Tuning a minibinder against a BON domain-containing protein

The target was a BON domain-containing protein with this sequence: MTLTERIALPSDGGQTASGAEIRRGAEGILSWLLRSPADDIRISVEPDGRVVLEGTLQHDHQRRIIERRMLSLAQVVSVDNRILVPTAACPEDLREQLLAALRSDEVIDPSRIYVTTYGTTVHLDGTVPSPEQRALAGRVILRHPAVHDLRNNLRILRSYL

The starting minibinder was: MIIEYDPYIEMVYVLMESGKWVPVFDIVKDNKKKFKIYAQALEKYKDDPDGMAKYVEKYILNQ

Modelled complex:
Amino acid sequence: MTLTERIALPSDGGQTASGAEIRRGAEGILSWLLRSPADDIRISVEPDGRVVLEGTLQHDHQRRIIERRMLSLAQVVSVDNRILVPTAACPEDLREQLLAALRSDEVIDPSRIYVTTYGTTVHLDGTVPSPEQRALAGRVILRHPAVHDLRNNLRILRSYL
Amino acid sequence: MIIEYDPYIEMVYVLMESGKWVPVFDIVKDNKKKFKIYAQALEKYKDDPDGMAKYVEKYILNQ
């Protein structure tokens, strides 16, 4: 299914320059948002500027982001967000999988990083030697499909250099 | 330029003229100077979405 096929505009009322901008904006949002074959989103724009979002996303942060991005488009007045995020069980070994991912990164030194999981929410605590490693550690965690939220509490400790 | 910061996942996105949202990480990952500035901003503006967006626009995107 193409990005265009996922977006329904009002028939004749939506064939103006603003309809084209809404379609282009929504297509941009979907191109960024759809990260998994299991992601399946449909967007319907009504003549009054009400937008209905339907389907399934794998991560709750994707659900929050699409709503905010749609509200930023011209002529969008309100968003009815009906997107489902699966409540499927988090892997029992999620923490171990995340630690393995951190260890496999060539730049990150995970020796002082502590990972705690609360369902699909992950906390990072401890120290890293640079802001770059803090950012990369967060990025590695967020690539995991079961991670919905991240609290990156890593502190920068440059003194051991 | 429209820039969004989601503090729940520490990700910054920019809406390009094409209508595509692009993670700022992908823009800066191969530029060591800009990546350092970006990483420092994530730490500094962790709980300040508006400050993060303004900083990224001024020092990373609008050289």
């Amino acid at each position: 299914m193409t990005l265009t096929e996922r977006i329904a505009l009002p028939s004749d009322g939506g064939q103006t320059a603003s309809g084209a901008e809404i379609r282009r904006g929504a297509e941009g949002i979907l191109s960024w948002l759809l990260r998994s074959p299991a992601d399946d989103i449909r967007i319907s724009v009504e003549p009054d500027g009400r937008v209905v979002l339907e389907g399934t996303l794998q991560h709750d942060h994707q659900r929050r982001i699409i709503e905010r991005r749609m509200l930023s488009l011209a002529q969008v007045v309100s968003v009815d967000n009906r997107i489902l995020v699966p409540t499927a069980a988090c892997p029992e070994d999620l923490r171990e999988q995340l630690l393995a991912a951190l260890r496999s990164d060539e730049v990150i030194d995970p020796s002082r990083i502590y990972v705690t999981t609360y369902g699909t929410t992950v906390h990072l605590d401890g120290t890293v030697p640079s802001p770059e490693q803090r950012a990369l550690a967060g990025r590695v965690i967020l690539r995991h499909p079961a991670v919905h939220d991240l609290r990156n509490n890593l502190r920068i400790l440059r003194s051991y250099l | 330029m429209i820039i969004e910061y989601d503090p729940y996942i520490e990700m910054v996105y920019v809406l390009m003229e094409s209508g595509k949202w692009v993670p700022v990480f992908d823009i800066v990952k191969d530029n060591k100077k800009k990546f350092k500035i970006y990483a420092q901003a994530l730490e500094k503006y962790k709980d300040d979405p508006d400050g993060m967006a303004k900083y990224v626009e001024k020092y990373i995107l609008n050289q």

The site spanned two regions of the target. One ran from W32, L33 and the loop residue R35 to the helical residues H61, Q62, R64, I65, R68 and R69. The other comprised a helical stretch from P131 to R143 and the strand residues D149, L150 and R151. Every structure and binding effect described here was computed, and none was observed in an experiment.

The starting binder could not be placed on the target with confidence. Each round mutated the parent, meaning the best design so far, and mutations were carried forward only when the variant beat it.

Round 1 changed F to M at position 35, L to A at 42 and E to D at 43, and the predicted interaction lost strength against the parent. All three sat in the binder's second helix. Neither design had a reliable pose, so no contact could explain the difference.

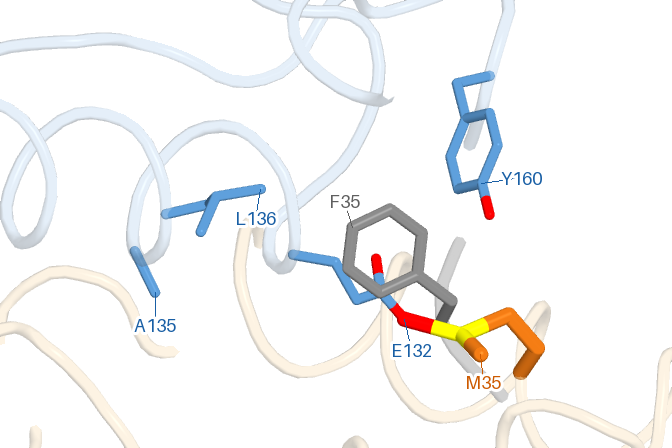
F to M at position 35 near target E132, A135, L136 and Y160, with the old side chain gray, the new one orange and the target's residues blue. The close-ups each come from a single predicted structure, whose polar contacts are dashed; only those that persist from model to model count as bonds in the text.

In round 2 the binder took on E to D at position 10 and A to N at 39, and its modelled engagement was impaired. These shortened an acid in the second strand and added a polar group to the second helix, but the placement remained too uncertain to interpret.

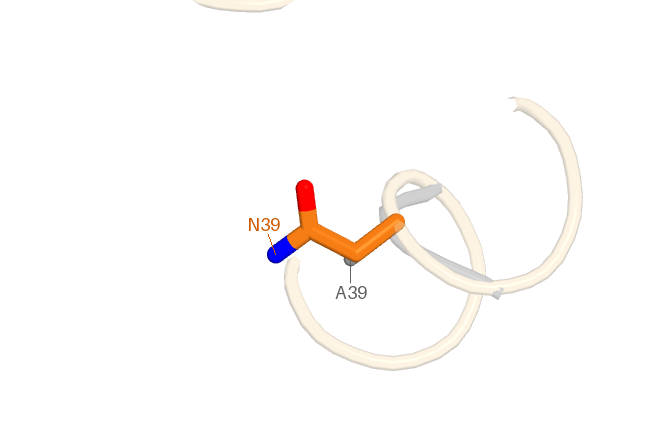
A to N at position 39, with the old binder overlaid on the new pose and no target residue close enough to draw.

Round 3 tried K to R at position 46, and predicted binding improved, making this the new parent. The binder now had a credible pose, with R46 in a loop close to the target's R134. Two nearby positive charges would ordinarily repel, so that contact did not explain the gain.

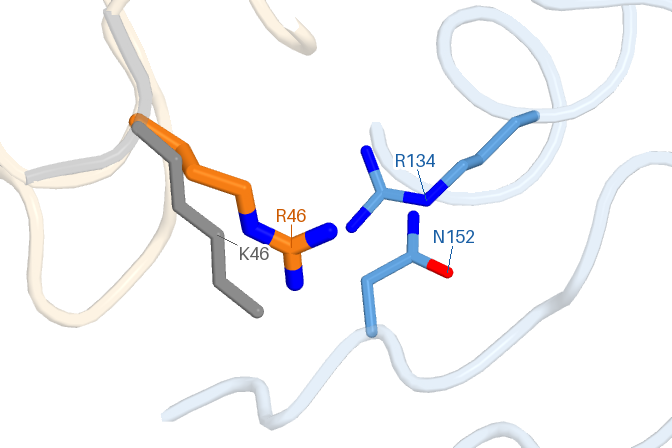
K to R at position 46, with target R134 and N152 and the old binder overlaid on the new pose.

With F to L at position 25 in round 4, the binder's computed hold loosened sharply. F25, in the first helix, had rested against the target's L136 and R139, and with leucine the pose became uncertain. In this parent, the smaller side chain may have covered too little of that surface.

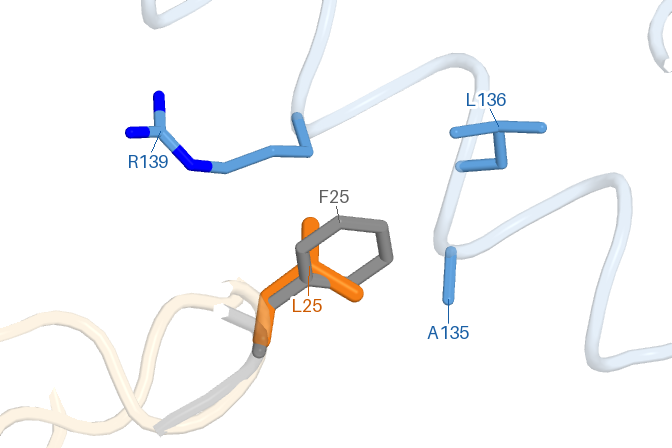
F to L at position 25, overlaid on the earlier pose beside target A135, L136 and R139.

Introducing E to P at position 17 together with F to L at 25 in round 5 greatly lowered predicted binding. The binder's E17, in a loop, had only grazed target R35. Proline can stiffen a loop, but here it did not make up for the change at 25, and again no dependable pose emerged.

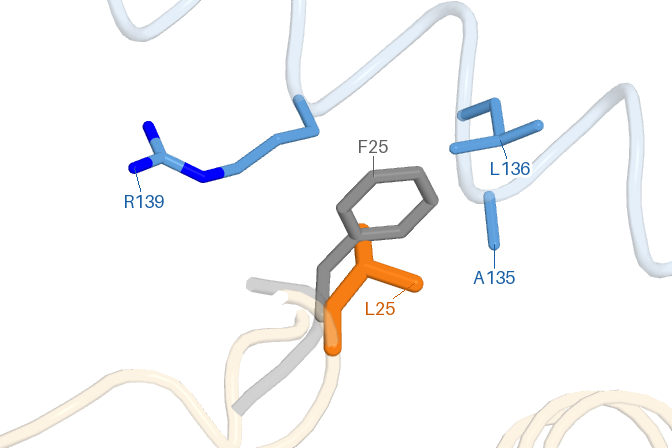
F to L at position 25, with target A135, L136 and R139.

Round 6 combined E to P at position 17, F to L at 25 and A to S at 53, and the modelled interaction lost much of its strength. A53, in the binder's third helix, had made no lasting contact with the target, and adding serine there did not recover the pose.

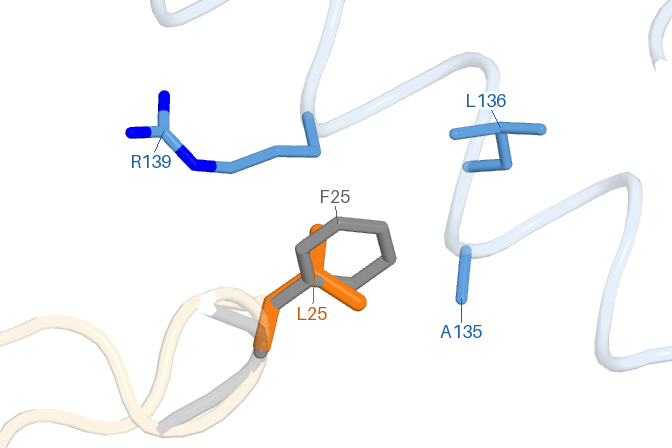
F to L at position 25, laid onto the earlier pose with target A135, L136 and R139.

In round 7 the binder took on E to P at position 17, P to M at 23 and F to L at 25, and its predicted engagement was greatly enhanced. All three entered the parent. In the third strand, P23 had only brushed target R139, whereas M23 reached L142. L25 settled against A135 and R139, and P17 made no steady contact. The binder's D26 and K29 also came to rest on R139, despite the lysine's matching charge, while its E43 lost a salt bridge to R134.

Only the methionine separated this variant from that of round 5, so it made the difference in this background. Its long, flexible side chain probably supplied packing that proline could not. Whether the other two mutations helped alongside it was not tested.

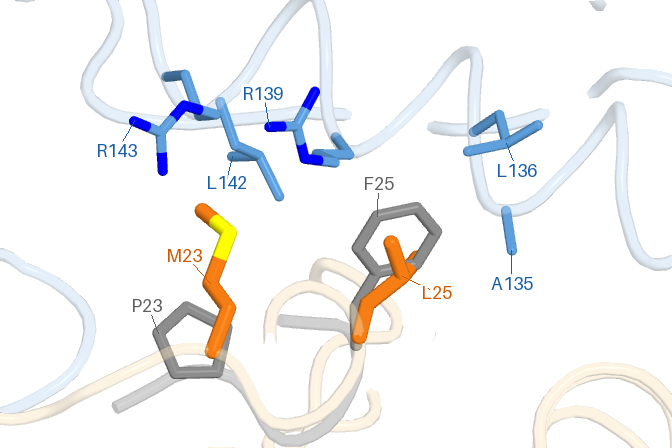
F to L at position 25 and P to M at 23, with target A135, L136, R139, L142 and R143.

Round 8 tried Q to E at position 40 and P to A at 49, and computed binding deteriorated badly. The local contacts hardly changed: position 40 still skimmed target P131, and 49 still lay against R68. Elsewhere, the binder's L15 and W21 lost their packing on L33, and D50 lost its salt bridge to R69. New contacts from W21 to W32 and from E43 to P131 and R134 evidently did not compensate. Losing proline may have unsettled the third helix, though the two mutations were not separated.

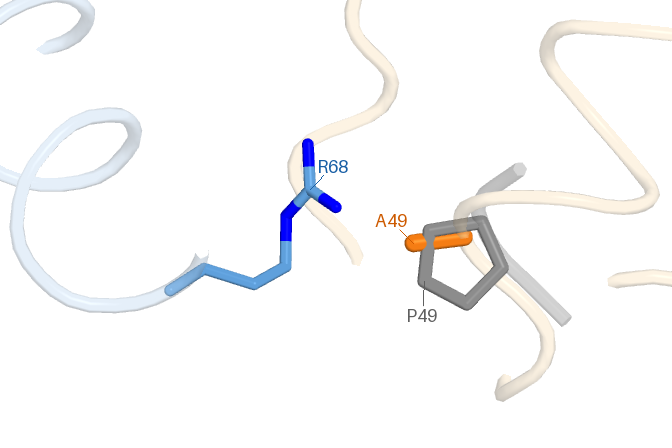
P to A at position 49, beside target R68.

With A to S at position 53 in round 9, the predicted hold loosened. Neither side chain steadily touched the target, and the binder's E43 even regained its salt bridge to R134. Serine favors helices less than alanine does, so the cost may have lain within the binder's own fold.

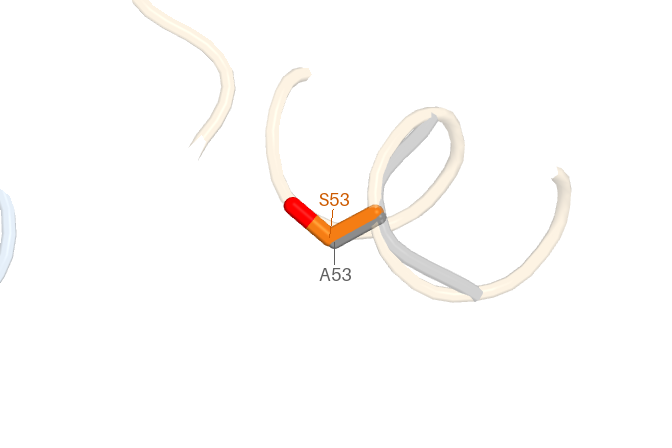
A to S at position 53, with no target residue close enough to draw.

Introducing K to E at position 20 and F to L at 35 in round 10 raised predicted binding, and both were kept. F35 had leaned on target E132 and L136, while L35 touched just L136, a natural hydrophobic partner. The binder's Y13 gained a hydrogen bond to H61. Position 20, in the third strand, had no stable contact before or after, although a more negative binder might suit this arginine-rich site. Either mutation could have been responsible.

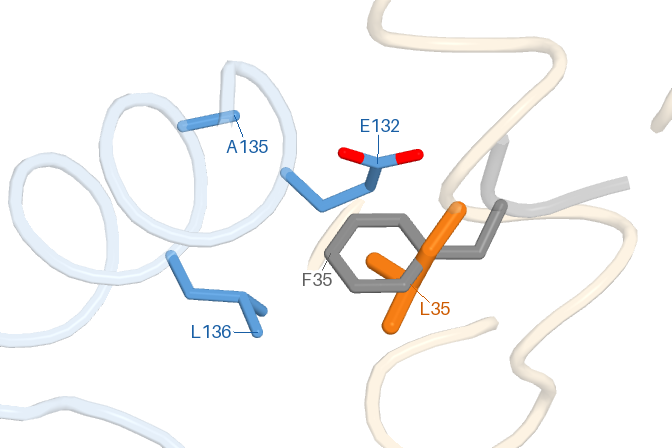
F to L at position 35, with target E132, A135 and L136.

Round 11 changed Y to I at position 13 and D to L at 26, and the modelled interaction weakened severely. Y13, in the second strand, had both packed against and hydrogen-bonded to target H61. D26, in the first helix, had formed salt bridges with R139 and R143. The hydrophobic replacements could supply neither the hydrogen bond nor the charge, a plausible reason why the binder could no longer be placed reliably.

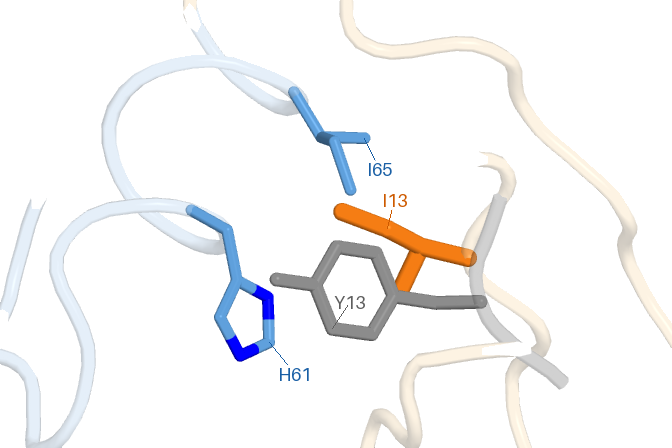
Y to I at position 13, with target H61 and I65.

In round 12 the binder took on I to S at position 9 and A to N at 39, and its predicted engagement was heavily impaired. The loop residue I9 had nestled against target L142 and L150, which the small, polar serine scarcely reached. N39 kept alanine's contact with P131 but not with E132. The binder's D6 also lost its packing on R64, while M23 picked up R139. Lost hydrophobic packing was a likely cost, but asparagine at 39 had appeared in another losing variant and might have contributed.

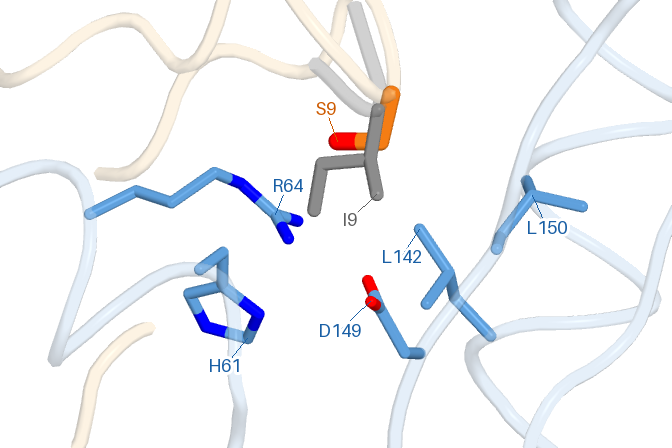
I to S at position 9, with target H61, R64, L142, D149 and L150.

Round 13 tried E to Y at position 4, K to D at 29 and K to Y at 36, and computed binding deteriorated sharply. E4, in the first strand, had paired with target R68 and R69 and packed on L33 and I65. Tyrosine kept only I65, and the binder's D6 lost its packing on H61, R64 and I65. Y36 barely met E132, where lysine had packed.

The loop change looked more favorable, as D29 removed a like charge beside target R139 and made a backbone hydrogen bond to it. The binder's L25 and D30 also gained polar contacts with R139, and Y38 reached A135. The losses around the first strand probably outweighed these gains.

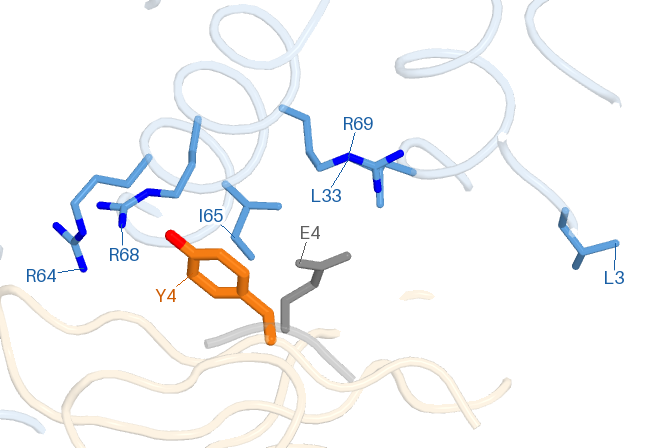
E to Y at position 4, with target L3, L33, R64, I65, R68 and R69.

With E to Q at position 4, L to Y at 15 and G to A at 19 in round 14, the predicted hold loosened. Neutral Q4 hydrogen-bonded to target R68 and packed on I65 and R69, but could form no salt bridges. Y15 kept leucine's contact with L33, added I65 and hydrogen-bonded to H61. A19 pressed on R35 and S36, where glycine had only grazed R35. Meanwhile the binder's Y13 lost its hydrogen bond to H61, and W21 lost its own to the backbone of L33. The new contacts seemed to come at the expense of better ones.

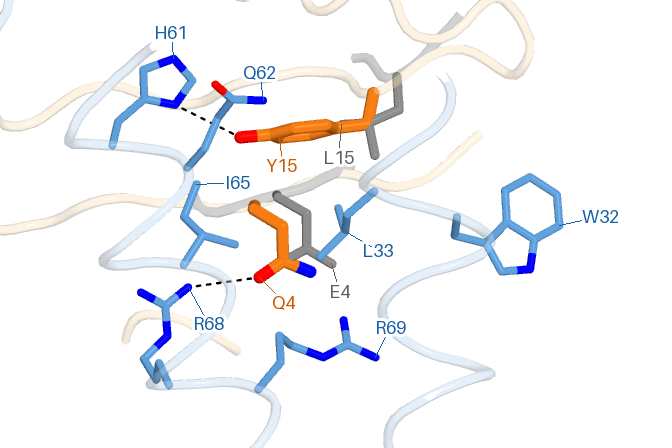
E to Q at position 4 and L to Y at 15, with target W32, L33, H61, Q62, I65, R68 and R69.

Introducing Y to V at position 8 in round 15 lowered modelled binding drastically. From its loop, Y8 had lain against target R64 and D149, touching both regions of the site. With valine there was no trustworthy pose, suggesting that a short, branched side chain could not replace the ring's reach.

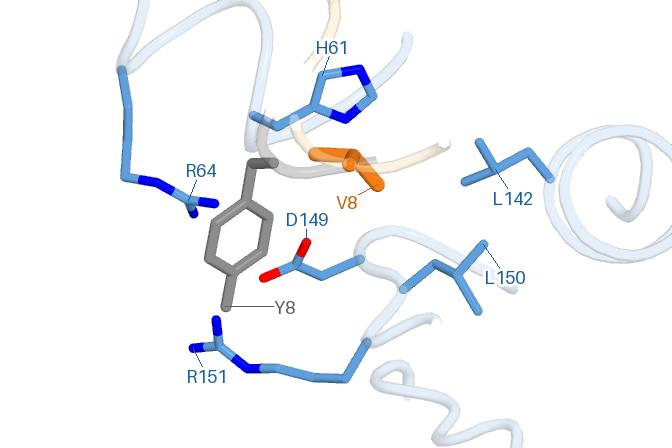
Y to V at position 8, with target H61, R64, L142, D149, L150 and R151.

Round 16 changed L to Q at position 25 and L to N at 35, and the predicted interaction became far weaker. The leucines had covered target A135, R139 and L136, and with amides in their place the pose became doubtful. Polar groups probably suited this helix face poorly, though neither mutation was tested alone.

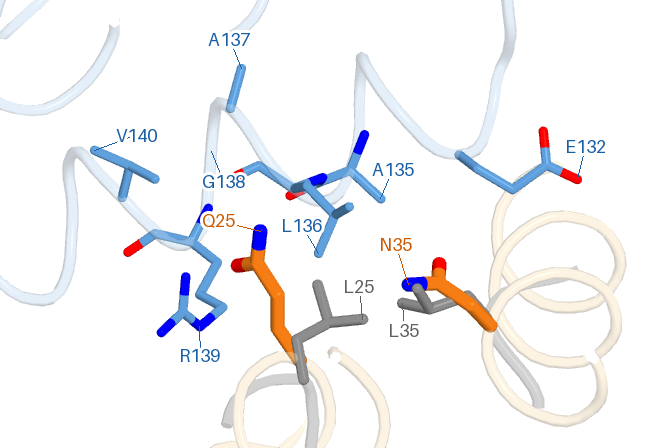
L to Q at position 25 and L to N at 35, overlaid on the earlier pose with target E132 and A135 through V140.

In round 17 the binder took on E to D at position 43, and its computed engagement was essentially preserved, so the parent stayed. E43 had only grazed target P131, and the shorter aspartate made no steady contact. It kept the charge and apparently gave up little.

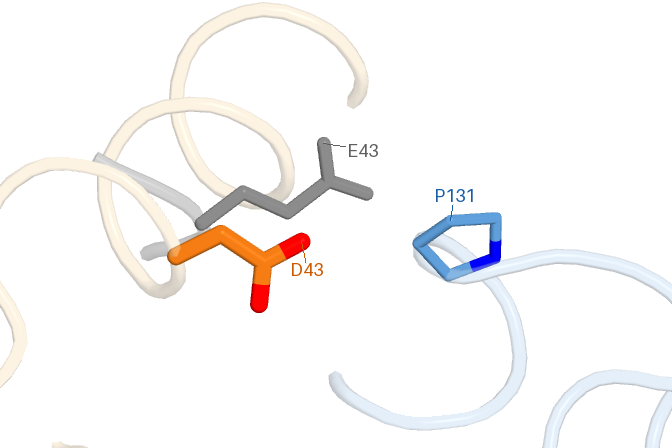
E to D at position 43, near target P131.

Round 18 tried G to F at position 19, and predicted binding deteriorated steeply. G19, in the third strand, had just brushed target R35, and the variant could not be placed with confidence. The ring may have been too bulky, or the backbone may have needed glycine's flexibility. Either would fit the loss in round 14, which included alanine here.

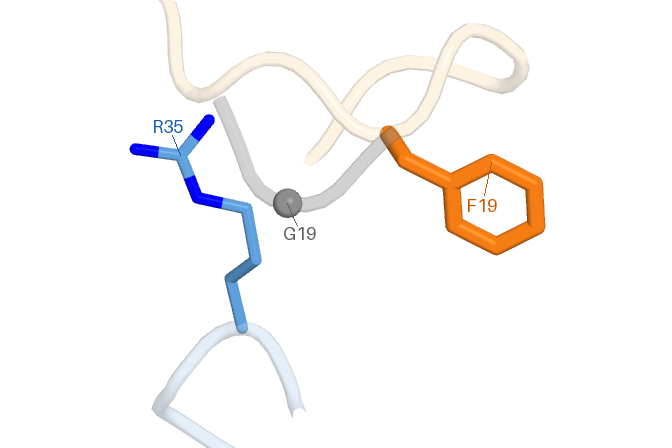
G to F at position 19, overlaid on the earlier pose near target R35.

With L to F at position 15 and K to N at 36 in round 19, the modelled hold loosened. F15 packed on target W32 instead of L33. N36 replaced lysine's packing on E132 with a hydrogen bond, and the binder's L35 also reached E132. However, E4 lost L33, D6 lost I65, and Y13 lost its hydrogen bond to H61. As in round 14, a ring at 15 may have disturbed its neighbors, though it was never tried alone.

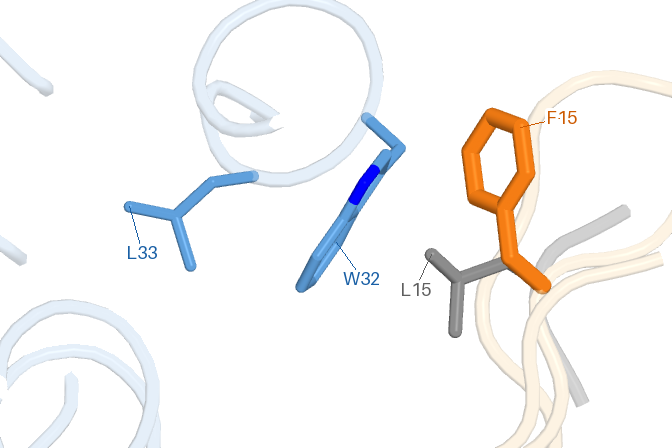
L to F at position 15, with target W32 and L33.

The best design came from round 10, with a confident modelled interface and far better predicted binding than the start. It carried E to P at position 17, K to E at 20, P to M at 23, F to L at 25, F to L at 35 and K to R at 46.

Its sequence was: MIIEYDPYIEMVYVLMPSGEWVMVLDIVKDNKKKLKIYAQALEKYRDDPDGMAKYVEKYILNQ

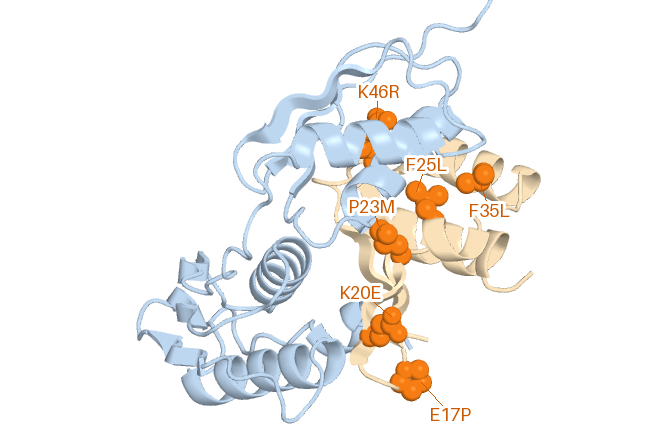
The final complex, with the target pale blue, the binder pale orange and the side chains that differ from the start as orange spheres.

The predictions favored a binder that met this target's arginines with acids: E4 for R68 and R69, D6 for R64, E10 for R134, D26 for R139 and R143, and D50 for R69. They favored aromatics in particular places, with the binder's Y8 across R64 and D149, Y13 at H61, and W21 against L33, H61, Q62 and I65. Hydrophobic side chains carried much of the rest: I9 on L142 and L150, L15 on L33, M23 finally on R143, and L35 on L136. L25, on A135 and R139, fared well only in designs that also had M23.

The models argued against shrinking Y8, adding bulk at 19 or placing serine at 53. Less certainly, because the mutations came in groups, they disfavored removing the acids at 4 and 26, putting polar residues at 9, 25 and 35, placing a ring at 15, or giving up Y13 or P49.